Designing an antibody Fv against an HTH OST-type domain

The target is an HTH OST-type domain-containing protein from Unionidae, or possibly one domain of it: MDKQLIKSMLRATLISSKEGLPPNKLLADYEELTGEPLPFKSLGFKSLKEFIESIPDVVEIRRNAAGEILLYAVADETNKHILKLVSNQKWRRARK

The starting Fv, with each chain numbered sequentially (H: marks heavy, L: light, and target residues have no prefix): VH: EVQLVESGGGLVQPGGSLRLSCAASGFTFSRRGMSWVRQAPGKGLEWVSVIKSRGSTNYADSVKGRFTISRHNSKNTLYLQMNSLRAEDTAVYYCARIRYFTLVWGQGTTVTVSS VL: DIVMTQSPSFLSASVGDRVTITCRASQGIRPLALAWYQQKPGKAPKLLIYAARKLESGVPSRFSGSGSGTEFTLTISSLQPEDFATYYCQQTDISFVTTFGQGTKLEIK

Folding the sequences together gives this model.
């Protein structure tokens, strides 16, 4: 399992959403994108939370007013431009 | 083993309609984004549409307003409803599963739009 | 929309040759979003390279990918008879909108 590829896929998953993702939606969207479950247990972590906390260069954890966890992409030199474009774009609405 | 089997192709007159189906097996269909791609005779690949696991969609400009992608998760089936068909819609239509920003392809079904 | 342009559109080469096919994007794309496919007549496309340079399982090591920004390459280090096919590059954007290059038909001399 290539940890760097997993981190890249996580960045892609988080960037595809304008808003932060709840952990269960992150898992679902990661699997939709990659065709595989996020393999945090295979990487030696007991929980998704433990794994996410180990990669602060990829994922930022925030809490909303209800105390629910939301996961955000962390800006870096490779994605600053894309994150700025995504934050400024209007998203297409769900259809049918 | 992942399998995607398209059906519902055939000969149709301009202005007509067809519904394509794609039967999926060998993976958890309800958790995967799915796409349609077409290839006109002797031509290259053209993306048509995508549907995410939770139902959001996108379409190529060439088919917007005429084609509708949909899914029935409990039947493991992807659909493409094609209305107001034109001669330029003649192609092999491939069902595809999204993986790593790539596609895992079905076998294709042929749609011919001709008078 | 991002336009993907391949060069050359047609290529003739001999068994054993090193072959390079180029894909140029109309704007910068992330290597993660770039893939290469092989298609033989009457068959569905087959994935060769994903994330610009990652080799798909079961694909011979003579295939490799590289590039970043607007320019990406597929290389066959020693052409084999079974490599006669049409090759496509593909990118997918953050909205899962997908575009393909126009294809490169590789013919063996």
């Amino acid at each position: 399992m290539d940890k760097q590829l997993i981190k890249s896929m996580l960045r892609a998953t988080l960037i595809s959403s304008k808003e932060g993702l709840p952990p269960n939606k992150l898992l679902a969207d990661y699997e939709e994108l990659t065709g595989e479950p996020l393999p945090f247990k295979s990487l030696g972590f007991k929980s998704l939370k433990e794994f996410i906390e180990s990669i602060p260069d990829v994922v930022e954890i925030r809490r909303n007013a209800a105390g629910e966890i939301l996961l955000y992409a962390v800006a870096d030199e490779t994605n600053k431009h894309i994150l700025k474009l995504v934050s400024n774009q209007k998203w297409r609405r769900a259809r049918k | 083993e992942v399998q995607l089997v398209e059906s519902g192709g055939g000969l149709v007159q301009p202005g007509g309609s067809l519904r394509l189906s794609c039967a999926a097996s060998g993976f958890t269909f309800s958790r995967r984004g799915m796409s349609w791609v077409r290839q006109a005779p002797g031509k290259g690949l053209e993306w048509v549409s995508v549907i995410k696991s939770r139902g959001s969609t996108n379409y190529a400009d060439s088919v917007k307003g005429r084609f509708t992608i949909s899914r029935h998760n409990s039947k493991n089936t992807l659909y493409l409803q094609m209305n107001s068909l034109r001669a330029e819609d003649t192609a092999v239509y491939y069902c595809a599963r999204i993986r790593y920003f790539t596609l895992v392809w079905g076998q294709g079904t042929t749609v011919t739009v001709s008078s | 929309d991002i336009v993907m342009t391949q060069s050359p559109s047609f290529l003739s080469a001999s068994v054993g040759d090193r072959v390079t096919i180029t894909c140029r994007a109309s704007q910068g794309i992330r290597p993660l979003a770039l893939a290469w496919y092989q298609q033989k007549p009457g068959k569905a496309p087959k994935l060769l390279i994903y994330a610009a340079r990652k080799l798909e399982s079961g694909v011979p090591s003579r295939f490799s990918g590289s590039g970043s920004g607007t320019e990406f390459t597929l290389t066959i280090s020693s052409l084999q008879p079974e490599d006669f096919a049409t090759y496509y590059c593909q990118q997918t954007d953050i909205s899962f909108v997908t575009t393909f290059g126009q294809g490169t038909k590789l013919e063996i001399k």

Every structure and outcome here is computed, and nothing said about binding has been tested by experiment.

1. What does H:R99G + L:L32A do to the starting design, the first incumbent? Prediction: the modelled interface deteriorates, and the mutations are dropped. H:R99 in CDR-H3 rests against target T34, while L:L32 in CDR-L1 covers S8 and M9. The mutant cannot be placed reliably on the target. Both mutations strip away side-chain surface, which plausibly costs packing, but their effects cannot be separated.

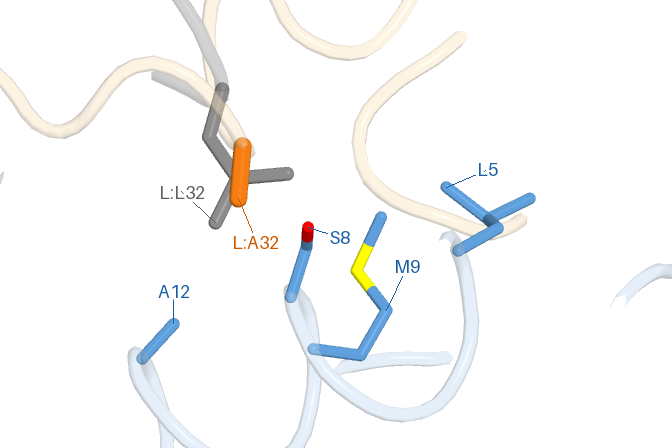
L:L32A beside target L5, S8, M9 and A12, with the old side chain gray, the new one orange and the target residues blue. In every panel, a dashed line is a polar contact in that particular model; the description keeps to bonds found in a majority of the models.

2. How does H:R31S + H:S53T + H:R99S fare? Prediction: it scores below the incumbent and is set aside. Beforehand, H:R31 in CDR-H1 lies against E31, H:S53 in CDR-H2 hydrogen-bonds to E32, and H:R99 touches T34. No trustworthy pose emerges afterward. Removing two arginines near an acidic surface may matter more than adding threonine's methyl group.

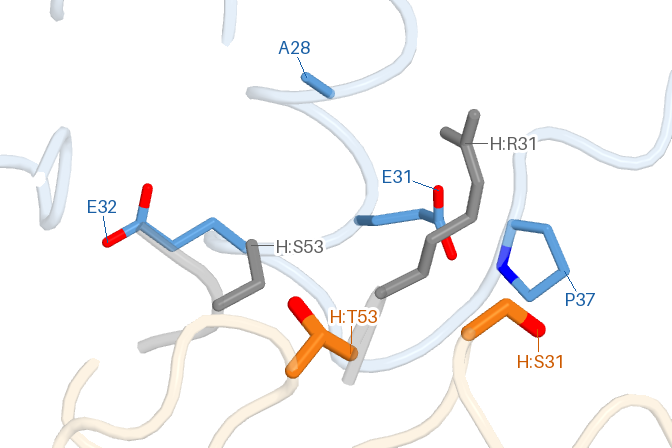
H:R31S and H:S53T with target A28, E31, E32 and P37.

3. What comes of H:R31V + H:T57E + L:R30L? Prediction: the mutant is about level with the incumbent, which stays. H:V31 still meets E31, and L:L30 in CDR-L1 keeps the contact with I82 while adding L85. In CDR-H2, H:T57 only grazes R95, and H:E57 finds no lasting partner. Neither arginine's charge seems essential, perhaps because a hydrophobic side chain can supply similar packing.

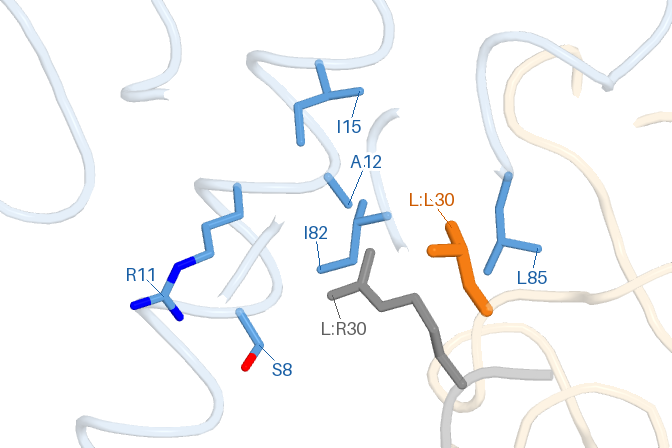
L:R30L near target I15, I82 and L85.

4. What is the effect of H:Y59V + L:K54F? Prediction: computed affinity is essentially unchanged, and neither mutation is kept. Neither H:Y59 nor H:V59, in CDR-H2, steadily touches the target. In CDR-L2, L:K54 forms a salt bridge with D2, whereas L:F54 leans on target L5. The hydrophobic contact may roughly repay the lost charge pair.

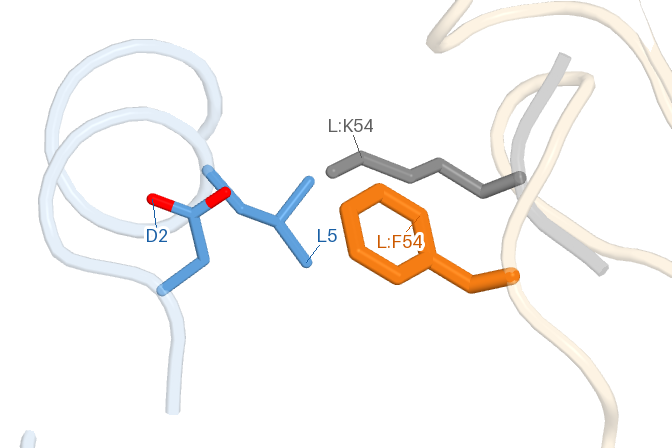
L:K54F alongside target D2 and L5.

5. Where does H:I98D + H:F101Q land? Prediction: it comes out behind, so the incumbent stands. In CDR-H3, H:I98 brushes E32 and L33, and H:F101 sits on A12 and L33. The mutant's pose is uncertain. Glutamine is probably a poor match for that nonpolar patch, and aspartate could put a negative charge near E32.

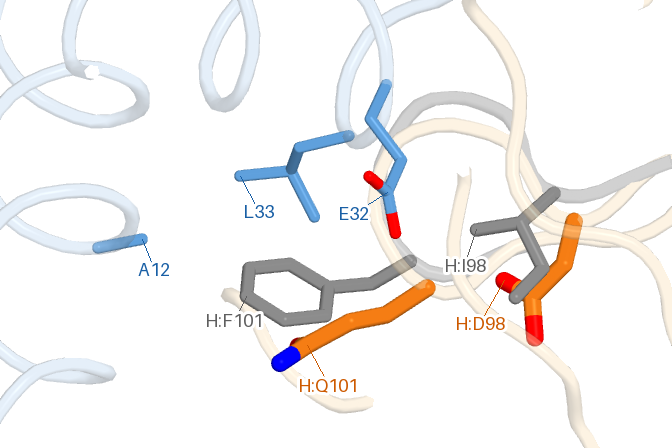
H:I98D and H:F101Q laid onto the incumbent's pose, with target A12, E32 and L33.

6. What happens with H:Y100I + L:L32V? Prediction: expected affinity decreases, and the pair is discarded. H:Y100 in CDR-H3 lies across M9 and T34 and makes a backbone hydrogen bond with L33, while L:L32 meets S8 and M9. The mutant has no dependable pose. Both replacements are hydrophobic but smaller and branched next to the backbone, suggesting that reach and shape matter around M9.

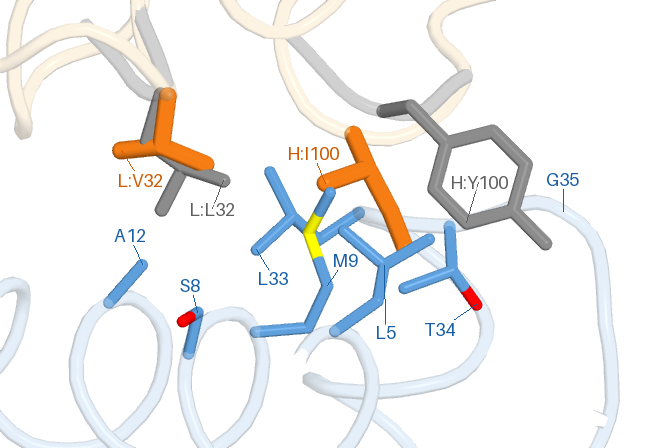
H:Y100I and L:L32V overlaid on the incumbent's pose, near target S8, M9, L33 and T34.

7. How does H:K52S + H:Y100H compare? Prediction: the mutant scores below the incumbent and goes no further. H:K52 in CDR-H2 runs alongside E32, which serine may be too short to reach. Histidine offers M9 and T34 a smaller, more polar ring than H:Y100 does. Either could explain the loss, but the new contacts are unresolved.

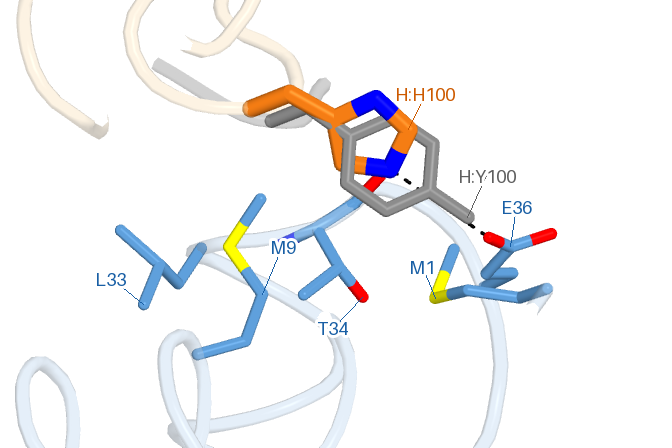
H:Y100H with target M9, L33, T34 and E36.

8. What follows from H:K52Q + L:R30V? Prediction: the modelled interface deteriorates, leaving the incumbent in place. The original residues contact E32 and I82 respectively, and the mutant settles into no convincing pose. Glutamine removes a positive charge beside an acid. Leucine is tolerated in place of L:R30 in mutant 3, so any cost from valine more likely reflects shape than charge.

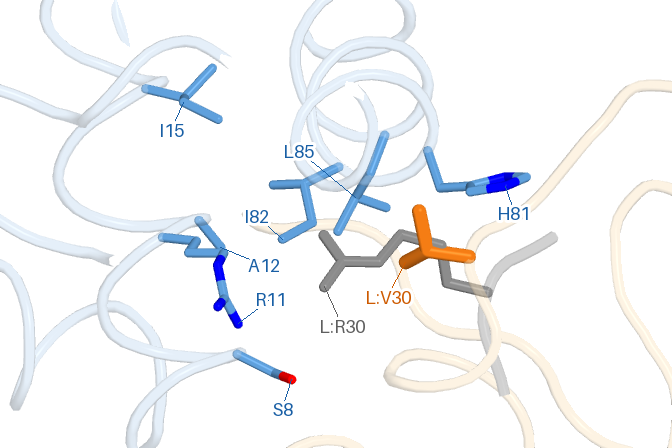
L:R30V near target I15, H81, I82 and L85.

9. What about H:Y59H + H:F101G? Prediction: this pair comes out behind and is not carried forward. H:Y59 has no stable target contact, whereas H:F101 covers A12 and L33. The mutant's placement is unreliable, but losing the phenyl ring is the likelier cause, since mutant 4 tolerates a different replacement of H:Y59.

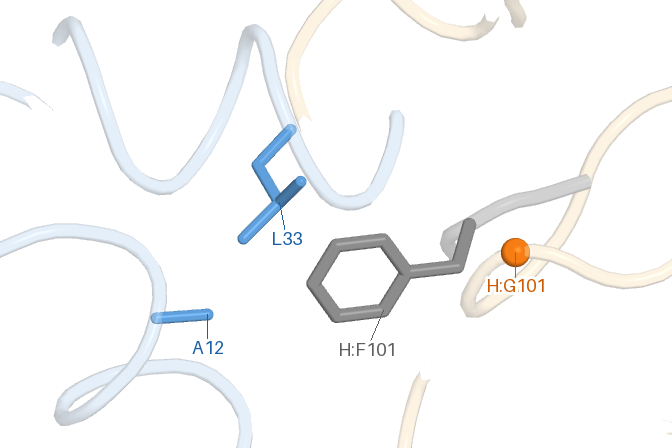
H:F101G beside target A12 and L33.

10. How does the design respond to H:G33A + L:I94L? Prediction: the modelled interface improves, and this mutant becomes the incumbent. H:G33 in CDR-H1 hardly reaches E32, but alanine, with its added methyl group, packs against it. In CDR-L3, L:L94 keeps S16 while giving up V86 and W91. Elsewhere, H:R97 gains a hydrogen bond to the G35 backbone, H:Y100 reaches E36, and H:F101 reaches M9. The heavy chain appears to sit more snugly, though neither mutation can claim that alone.

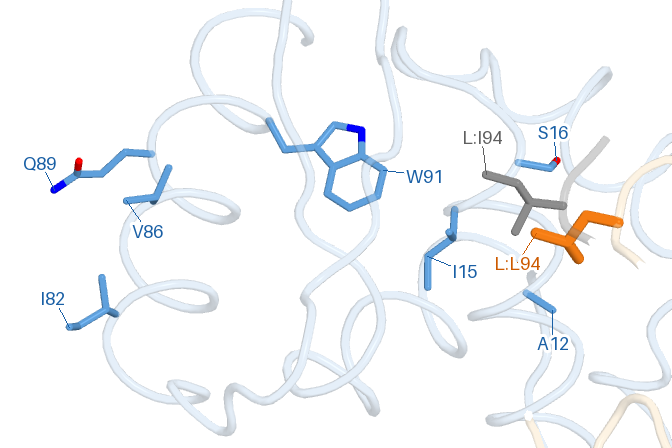
L:I94L with target A12, S16, V86 and W91.

11. What does H:T28K + H:R97K + L:Y50K bring? Prediction: computed affinity decreases sharply, and the incumbent stays. H:T28 in CDR-H1 has no steady partner, framework residue L:Y50 skims target L5, and H:R97 in CDR-H3 hydrogen-bonds to the G35 backbone. No credible pose is found for the mutant. Lysine may fail to reproduce arginine's bonding geometry, and a charge near the nonpolar L5 could add to the cost.

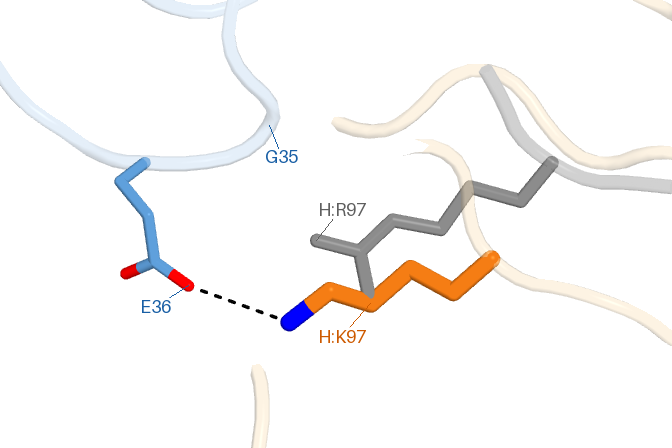
H:R97K next to target G35 and E36.

12. How does H:K52L + L:L32F + L:L94V turn out? Prediction: it scores below the incumbent and is dropped. H:K52 now only grazes E32, L:L32 covers S8 and M9, and L:L94 touches S16. The mutant's contacts cannot be read with confidence. Phenylalanine might crowd the target helix, and leucine cannot complement the charge of E32.

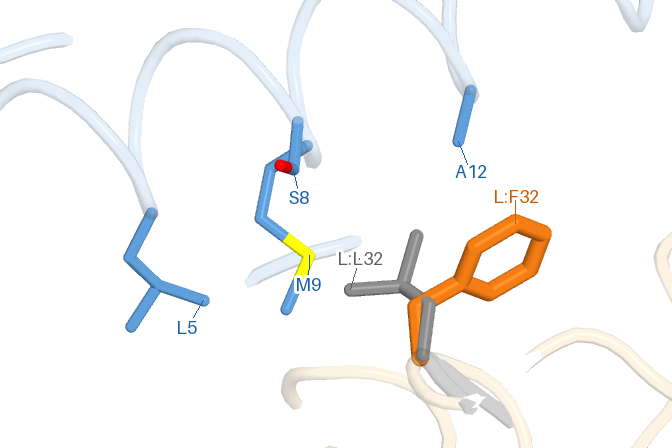
L:L32F laid onto the incumbent's pose, with target L5, S8, M9 and A12.

13. What results from H:K52R + L:P31Y? Prediction: expected affinity increases, and both mutations join the incumbent. H:R52 turns a glancing contact with E32 into packing and a salt bridge. Unlike the serine, glutamine and leucine tried there, arginine keeps the charge and extends its reach. In CDR-L1, L:Y31 lies on R11 and A12, where proline makes no steady contact. H:Y100 also gains target L5 and L:L94 gains A12, while H:R31 loses E31, H:R97 loses G35 and L:L32 loses M9. Either mutation, or both, could drive the gain.

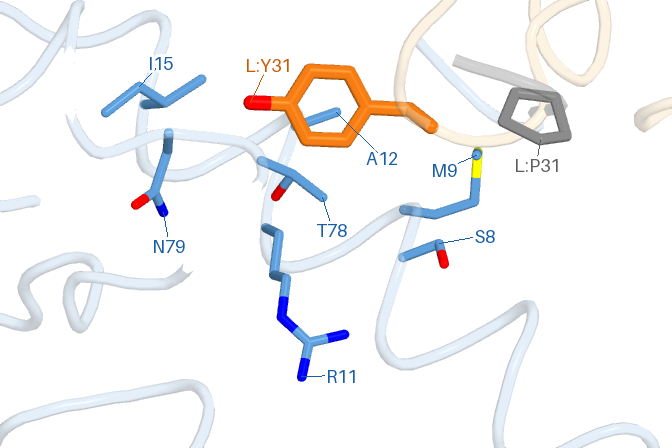
L:P31Y near target R11, A12 and I15, with the earlier binder laid onto the mutant's pose.

14. Where does H:S53Y + L:Y31L stand? Prediction: it roughly ties with the incumbent, which is retained. H:Y53 keeps the backbone hydrogen bond and packing with E32, trades the side-chain bond to E32 for one to D29, and spreads over A28 and D29. L:L31 lets go of R11 and A12, although L:L32 regains M9 and L:L94 picks up I15. The gains and losses may simply cancel.

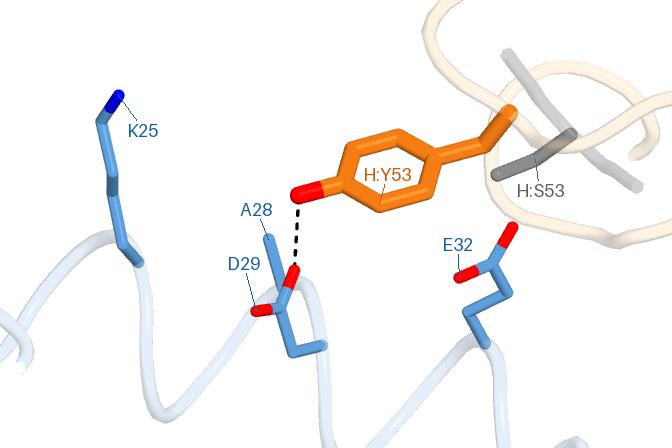
H:S53Y with target K25, A28, D29 and E32.

15. What happens under H:R32H + H:S53T + H:F101L? Prediction: the mutant comes out ahead and takes over as incumbent. In CDR-H1, H:H32 still rests on G35 but lacks arginine's hydrogen bond there and its salt bridge with E31. H:T53 preserves serine's bonds to E32. H:L101 gives up M9 and A12 but stays on L33, adding a backbone hydrogen bond to it. H:Y100 gains a backbone bond with T34, H:R31 returns to E31, and L:L94 leaves A12. Closer backbone pairing along CDR-H3 may outweigh the losses, though no single mutation is isolated.

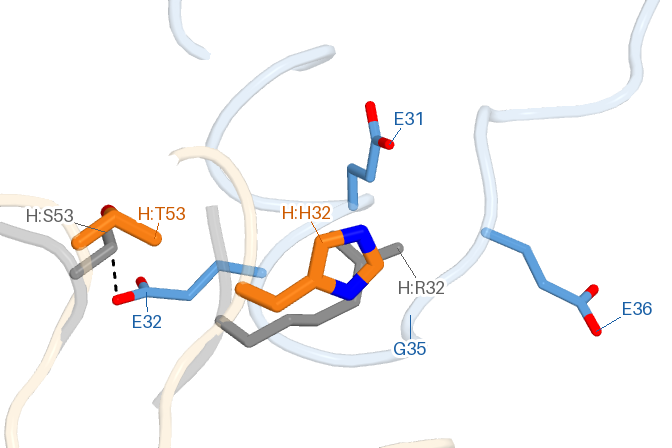
H:R32H and H:S53T with target E31, E32, G35 and E36.

16. How does H:R31S + H:Y100L + H:T102S perform? Prediction: the modelled interface deteriorates severely, and the incumbent holds. H:R31 touches E31, and H:T102 in CDR-H3 has no lasting contact. H:Y100 packs against target L5, M9, T34 and E36, hydrogen-bonds to E36, and pairs with the backbone of L33 and T34. The mutant yields no reliable pose. Losing tyrosine's ring and hydroxyl is the leading suspect, although H:R31S also appears in the unsuccessful mutant 2.

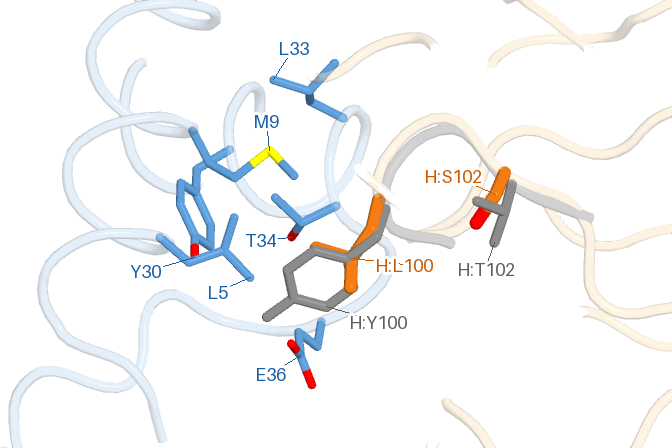
H:Y100L and H:T102S near target L5, M9, L33, T34 and E36.

The best design overall is mutant 15, which carries H:R32H + H:G33A + H:K52R + H:S53T + H:F101L + L:P31Y + L:I94L. It scores far above the start, and its interface is predicted with confidence.

Its sequence: VH: EVQLVESGGGLVQPGGSLRLSCAASGFTFSRHAMSWVRQAPGKGLEWVSVIRTRGSTNYADSVKGRFTISRHNSKNTLYLQMNSLRAEDTAVYYCARIRYLTLVWGQGTTVTVSS VL: DIVMTQSPSFLSASVGDRVTITCRASQGIRYLALAWYQQKPGKAPKLLIYAARKLESGVPSRFSGSGSGTEFTLTISSLQPEDFATYYCQQTDLSFVTTFGQGTKLEIK

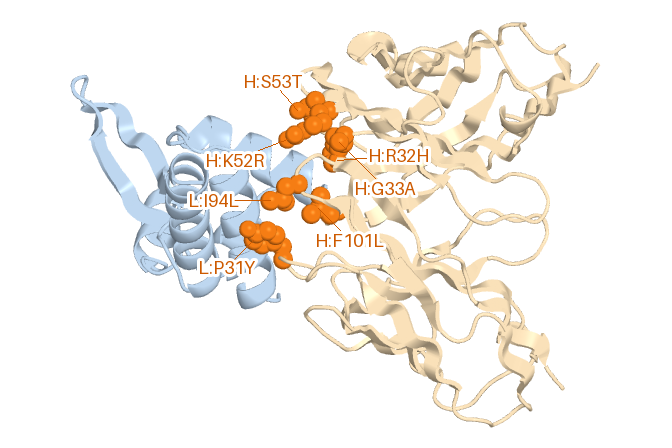
The whole final complex, with the target pale blue, the binder pale orange and the side chains that differ from the start as orange spheres.

The predictions favor a binder that grips the target from D29 to E36, where a helix ends and a loop begins. H:Y100 and H:L101 pair with the backbone around L33 and T34, and the tyrosine also reaches target L5 and M9. Keeping that tyrosine and a substantial hydrophobic neighbor, leucine or phenylalanine, looks safest. H:H32 and H:R97 hold G35.

The surrounding acids favor positive charges and hydrogen-bond donors: H:R52 and H:T53 for E32, H:R54 for D29 (despite the nearby positive K25), and H:R99 for E36. On the light chain, L:R53 and L:K54 pair with D2, though phenylalanine is tolerated in place of the lysine. Small L:A51 meets target L5, and aromatic rings add packing, L:Y31 against R11 and A12 and L:F96 against E32 and L33.

The predictions disfavor mutants that shrink H:Y100, put glycine or glutamine at H:101, leave H:52 uncharged, cut H:R99 down to a small residue, swap H:R97 for lysine, or replace L:L32 with alanine, valine or phenylalanine. Because every mutant combines mutations, each of these preferences is an inference from the company a mutation keeps.